# Designing a minibinder for a Kurthia acyl-CoA thioester hydrolase

Target, acyl-CoA thioester hydrolase from Kurthia: MLPAYIEDVQTWLADFYYFEDIKVRFCETDLFGHMNNTVPFIYFEQVRTAYMENSGLMAQELEPGVFGVPVMANLHCDYVQQAYYNDVLKVGVKIARIGRSSIDMHYVALKGQEIIFTGTSTVVQMNKNTGKSIAFNNEQLESLTGTVK

Starting binder: ETDWQSTDEIPNPDDVEILAVVGRGDDDDDDDNYYVLLVRYEGNLYLVKRRDDSDDYEEVRLVNGYTEAEIRELAQ

Structure prediction before any mutation:
Amino acid sequence: MLPAYIEDVQTWLADFYYFEDIKVRFCETDLFGHMNNTVPFIYFEQVRTAYMENSGLMAQELEPGVFGVPVMANLHCDYVQQAYYNDVLKVGVKIARIGRSSIDMHYVALKGQEIIFTGTSTVVQMNKNTGKSIAFNNEQLESLTGTVK
Amino acid sequence: ETDWQSTDEIPNPDDVEILAVVGRGDDDDDDDNYYVLLVRYEGNLYLVKRRDDSDDYEEVRLVNGYTEAEIRELAQ
Repeated sequence: MLPAYIEDVQTWLADFYYFEDIKVRFCETDLFGHMNNTVPFIYFEQVRTAYMENSGLMAQELEPGVFGVPVMANLHCDYVQQAYYNDVLKVGVKIARIGRSSIDMHYVALKGQEIIFTGTSTVVQMNKNTGKSIAFNNEQLESLTGTVK
Repeated sequence: ETDWQSTDEIPNPDDVEILAVVGRGDDDDDDDNYYVLLVRYEGNLYLVKRRDDSDDYEEVRLVNGYTEAEIRELAQ
């Protein structure tokens, strides 16, 4: 029933503190009135970007010769319940794991108290010229670890 | 082990989970500017030393069973 990345739903939900309200638009529903299965990824991108900006995580220092760019390694969605036109979803995002050069992020969409969908993504810091990963520097790690609670 | 050792304990550093930055280099010049991270690797907790501008860990130290206060003391 629960995805492997959720050991206990109450504990997992308690760590989310950043949410945005997103209203499901008509153009985001299919012939059957259900939100299209690709739409959650758009919502994940929206809340991820806002979270990174509002938390100061986008304020990275770029010294000459550092060409680190964020690259999406994967995106994943687990659909729990249907969402419909005009539903207002609280879409949350959190950092679940910090690796040497990557972060795992988790997502949840709530309607009231009910989980509608969940998801994950992995972002890797990459050298855009070589295609190799770049370890987070210590300022980045201080920012990243300061947001995990 | 209770002392700093080579990185043989963490042969796959891409598999670490970084939990905190727990120490910094000394007050001397930039030549000795090391940072100490608390990481988890294959179920064990380690302190790892790394220069600020390096991708590689230089030394590691197993810290299973230590308290946070003890870990921060070891990280100095």

Nothing here has been measured: all structures and changes in binding come from computation.

## Isoleucine 18 to tryptophan, arginine 24 to glycine, aspartate 55 to tryptophan

What do these mutations do to the starting binder, our running best? Predicted affinity falls sharply, and the mutant cannot be placed reliably on the target.

Originally, Ile18 on the binder's first strand pairs backbones with target Ile98 and rests against Ile98, Gly99 and Leu141. Binder Arg24 forms a salt bridge with target Glu142, while loop residue Asp55 hydrogen-bonds to target Arg100 and Ala135. Glycine cannot make that bridge, and the tryptophans may crowd the interface.

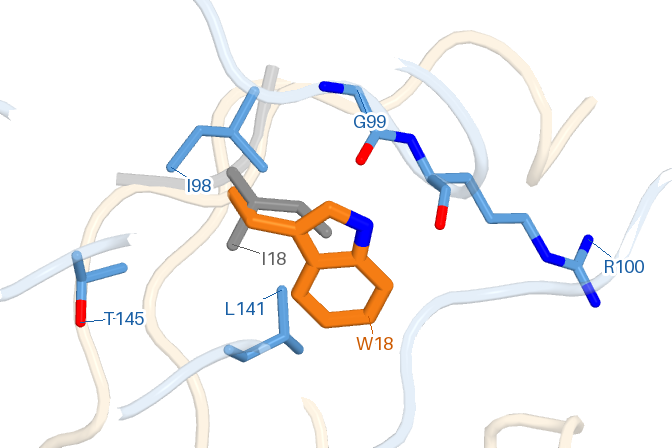
Isoleucine 18 to tryptophan near target Ile98 and Leu141, with the old side chain gray, the new orange and the target blue. In every panel, a dashed line is a polar contact in that particular model; the text goes by what most predictions agree on, which may be fewer bonds.

## Glutamate 17 to leucine, aspartate 52 to alanine

How does the binder take two hydrophobic replacements? Predicted affinity drops steeply, with no dependable pose.

In the running best, Glu17 lies against target Arg97 and loop residue Asp52 hydrogen-bonds to target Asn138. Losing either acid could matter, since these partners are polar.

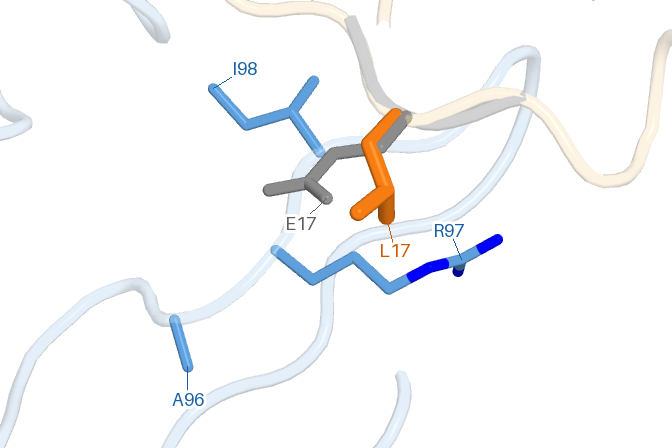
Glutamate 17 to leucine beside target Ala96, Arg97 and Ile98.

## Aspartate 14 to arginine, leucine 37 to valine, aspartate 52 to serine

What follows from one longer and two smaller side chains? A large fall in predicted affinity, and an uncertain pose.

Arginine would turn binder Asp14's salt bridge with target Arg100 into a meeting of like charges. Valine may not reach target Leu141 as second-strand Leu37 does, and serine may miss target Asn138.

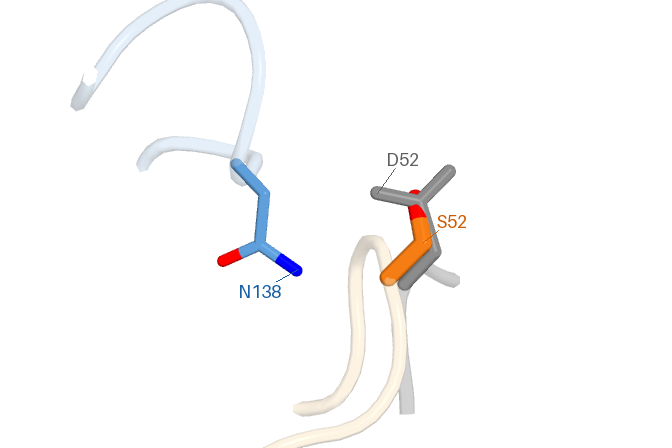
Aspartate 52 to serine near target Asn138.

## Proline 13 to arginine, arginine 50 to leucine, aspartate 56 to asparagine

Where does this mutant land? Its predicted affinity is far lower, and its placement unreliable.

Binder Pro13 sits against target Arg100 and Asp56 grazes it, so these mutations make that basic residue's surroundings more positive. On the third strand, Arg50 hydrogen-bonds to target Asn138 and the Phe136 backbone, which a leucine side chain cannot do. Either effect could contribute.

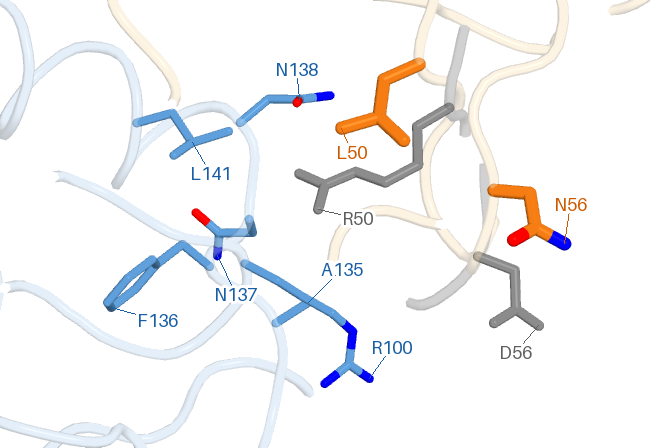
Arginine 50 to leucine and aspartate 56 to asparagine, with target Arg100, Phe136 and Asn138.

## Leucine 37 to tyrosine, arginine 50 to tryptophan

What do two aromatic rings bring? Predicted affinity falls.

Binder Tyr37 keeps leucine's contact with target Leu141 and adds a hydrogen bond to Asn138. Trp50, however, trades arginine's bonds to target Phe136 and Asn138 for packing against Arg100, and binder Asp55 loses its bond to target Ala135. The losses appear to outweigh the gain.

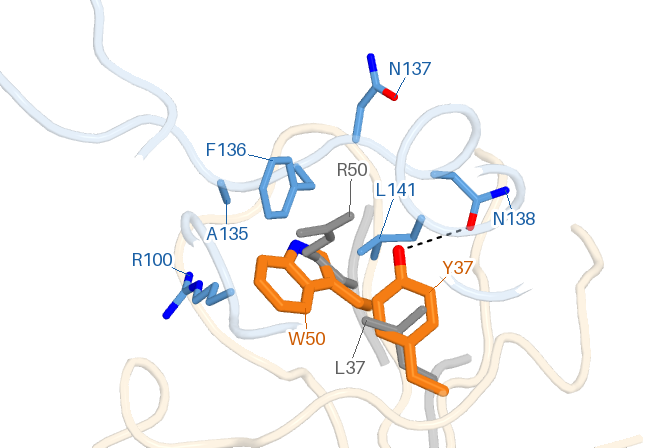
Arginine 50 to tryptophan and leucine 37 to tyrosine, with target Arg100, Asn138 and Leu141.

## Proline 13 to threonine, glutamate 17 to leucine, isoleucine 18 to leucine

How does this trio compare? Predicted affinity plunges, and no trustworthy pose emerges.

The original residues line the target's Arg97 to Arg100 stretch. Leucine is isoleucine's isomer but favors strands less, so it might disturb the backbone pairing with target Ile98. The other two mutations are also suspects.

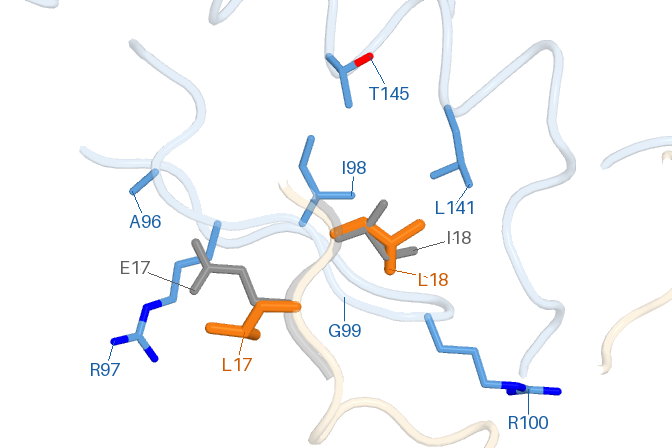
Isoleucine 18 to leucine and glutamate 17 to leucine beside target Arg97 and Ile98.

## Valine 21 to leucine, leucine 37 to tyrosine, arginine 50 to lysine

What happens with tyrosine in different company? Predicted affinity rises, and this mutant becomes the running best.

Binder Tyr37 again touches target Leu141 and bonds to Asn138. Lys50 makes a backbone hydrogen bond to target Asn138 in place of arginine's two bonds, and Leu21 meets target Glu142 where valine also touched Leu141. Binder Asp55 again loses its bond to target Ala135.

Both Tyr37 mutants share that loss, so their difference presumably lies at position 21 or 50. Slender, polar lysine may suit this site better than tryptophan.

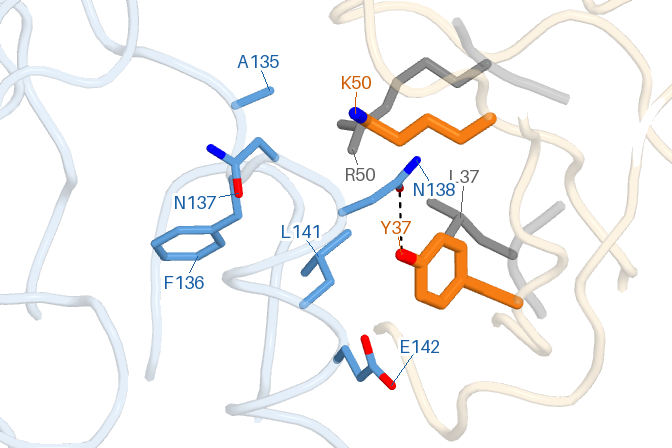
Arginine 50 to lysine and leucine 37 to tyrosine, with target Phe136, Asn138 and Leu141.

## Arginine 24 to phenylalanine, arginine 51 to lysine

What comes of replacing two arginines? Predicted affinity falls below the running best.

Binder Phe24 finds no lasting partner, whereas arginine paired with target Glu142. Position 51 only brushes target Asn138 either way. The missing salt bridge is the likelier cause, despite extra packing of binder Tyr37 against target Asn138.

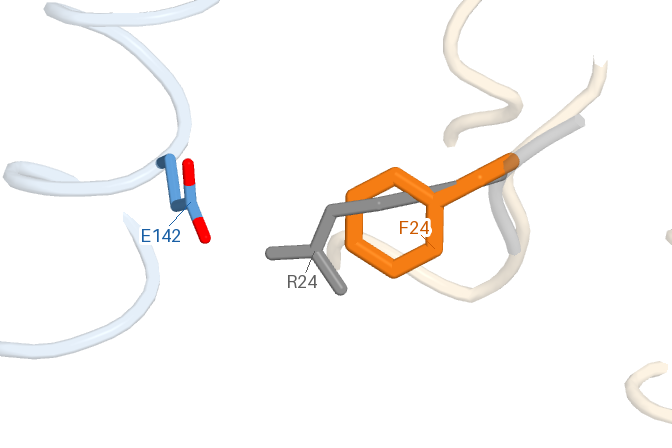
Arginine 24 to phenylalanine near target Glu142.

## Aspartate 14 to arginine, alanine 20 to isoleucine

How does a charge reversal fare alongside a bulkier strand residue? Predicted affinity declines.

Binder Arg14 gains a hydrogen bond to target Ser133 but puts positive charge beside Arg100, where aspartate made a salt bridge. Ile20, like alanine, merely grazes target Thr145. Binder Tyr35, Tyr37 and Lys50 gain packing, apparently too little to compensate.

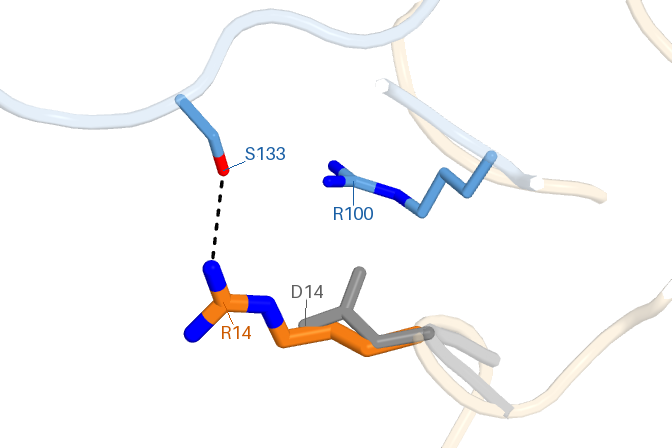
Aspartate 14 to arginine, with target Arg100 and Ser133.

## Isoleucine 18 to leucine, leucine 21 to alanine, tyrosine 35 to leucine

What does an all-aliphatic set of replacements do? Predicted affinity falls a long way, leaving the pose in doubt.

Binder Ile18, Leu21 and second-strand Tyr35 cover target Leu141, Glu142 and Asn138 respectively, all on one helix. Reshaping one and shrinking two plausibly loosens that fit.

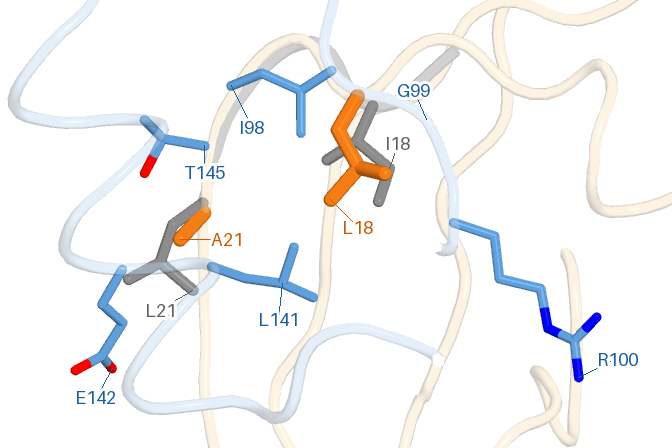
Isoleucine 18 to leucine and leucine 21 to alanine, with target Ile98, Leu141 and Glu142.

## Aspartate 14 to glutamate, glutamate 17 to tryptophan, tyrosine 37 to serine

Which way does this mixture move the binder? Predicted affinity falls heavily.

Binder Glu14 keeps the bridge to target Arg100 and adds bonds to Ser101 and Ser133. Trp17 still lies against target Arg97, and Asp55 regains its bond to target Ala135. But Ser37 loses tyrosine's bond to target Asn138 and hardly reaches Leu141. Binder Lys50's bond to target Asn138 also disappears, as does a bridge the running best makes between Asp56 and target Arg100. These losses probably dominate.

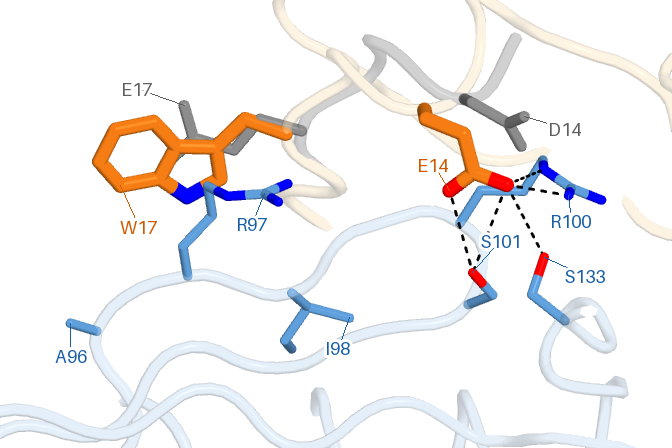
Aspartate 14 to glutamate and glutamate 17 to tryptophan, with target Arg97, Arg100 and Ser133.

## Proline 13 to tryptophan, leucine 21 to valine, tyrosine 37 to histidine

What about restoring valine while adding these rings? Predicted affinity ends up far lower.

Binder His37 preserves tyrosine's contacts and Val21 recovers target Leu141, but Trp13 scarcely meets target Arg100, which proline packed against. The Lys50 bond to target Asn138 and the Asp56 bridge to target Arg100 vanish again, suggesting that the damage extends beyond the mutated sites.

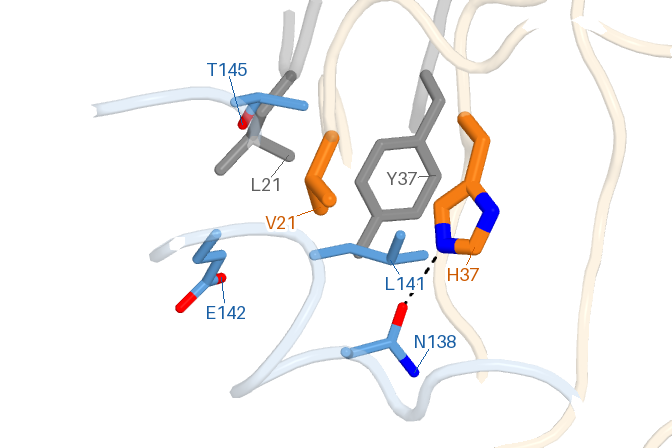
Leucine 21 to valine and tyrosine 37 to histidine, with target Asn138, Leu141 and Glu142.

## Isoleucine 18 to asparagine, alanine 20 to leucine, tyrosine 35 to alanine

How does this redistribution of bulk turn out? Predicted affinity drops sharply, without a credible pose.

Asparagine puts a polar group where binder Ile18 met the target's hydrophobic Ile98 and Leu141, and Ala35 lacks the ring that covered target Asn138. Leu20, at a position that only skimmed target Thr145, evidently does not compensate.

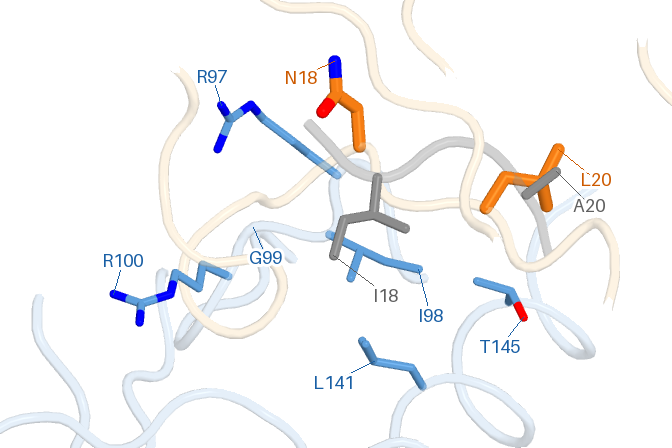
Isoleucine 18 to asparagine and alanine 20 to leucine, overlaid on the earlier design's pose near target Ile98, Leu141 and Thr145.

## Aspartate 14 to tyrosine, lysine 50 to asparagine, arginine 51 to phenylalanine

What results from removing three charges? Predicted affinity falls.

Binder Tyr14 packs against target Arg100, Ser101 and Ala135 and bonds to the Ala135 backbone. Asn50 adds a second bond to target Asn138, which Phe51 only skims. Yet the salt bridges from binder positions 14 and 56 to target Arg100 are gone, along with Asp55's packing against target Ala135. Neutral contacts seem a poor exchange here.

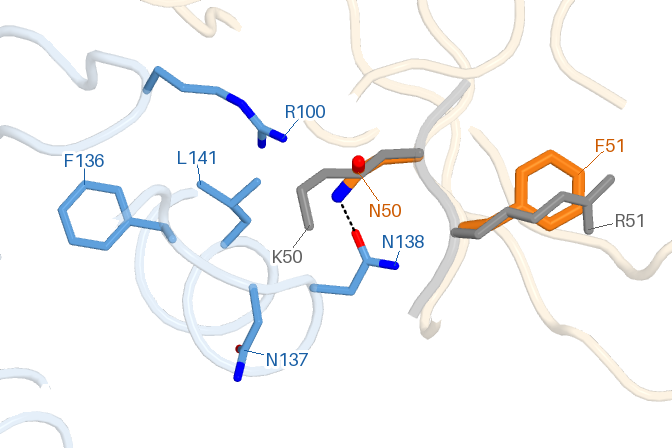
Lysine 50 to asparagine and arginine 51 to phenylalanine, with target Phe136 and Asn138.

## Arginine 24 to lysine, aspartate 30 to proline, glutamate 68 to aspartate

Where do these mutations take the binder? Predicted affinity rises, and all three enter the running best.

Binder Lys24 keeps the salt bridge to target Glu142, and Tyr35 now packs against that glutamate too. Loop position 30 and helix position 68 make no persistent target contact before or after. The added packing may help, but no mutation can be credited alone.

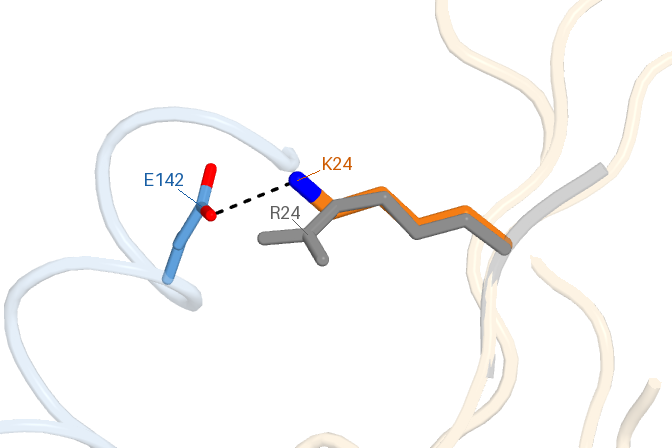
Arginine 24 to lysine with target Glu142.

## Threonine 7 to alanine, aspartate 53 to glycine

What does trimming two loop residues do? Predicted affinity goes up, and the running best takes both mutations.

Neither binder position touches the target consistently, before or after, so contacts do not explain the gain.

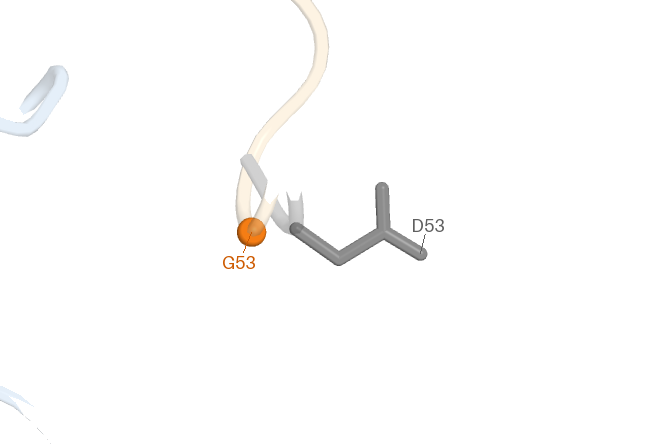
Aspartate 53 to glycine, with no target residue near enough to draw.

## What this target wants

Which design comes out best overall? The one just made, with a confidently modelled interface and predicted affinity far above the start. It carries Ala7, Leu21, Lys24, Pro30, Tyr37, Lys50, Gly53 and Asp68.

Final binder: ETDWQSADEIPNPDDVEILALVGKGDDDDPDDNYYVYLVRYEGNLYLVKKRDGSDDYEEVRLVNGYTDAEIRELAQ

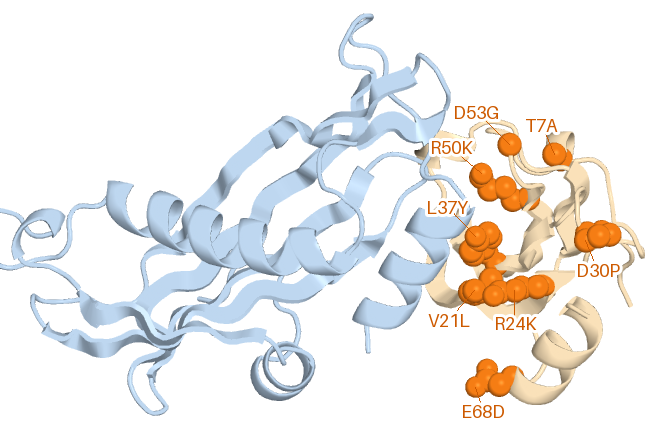
The final complex, with the target pale blue, the binder pale orange and side chains changed from the start as orange spheres.

The predictions favor a binder strand running alongside target Arg97 and Ile98, with backbone bonds from Val16 and Ile18, Glu17 against target Arg97, and Ile18's hydrophobic side chain reaching target Leu141. They also favor complementary charges: acidic binder residues 14 and 56 at target Arg100, supported by Pro13 and Asp55, and a basic residue 24 at target Glu142.

Against the target's helix, they favor binder Leu21 and Tyr35 for packing, Tyr37 to cover Leu141 while bonding to Asn138, and polar Lys50 and Asp52 for further hydrogen bonds.

Every mutation was tested in combination, so individual preferences remain inferences. Still, the predictions argue against replacing binder Ile18 or Asp52, shrinking either tyrosine, making position 50 hydrophobic, or giving up salt bridges for extra packing.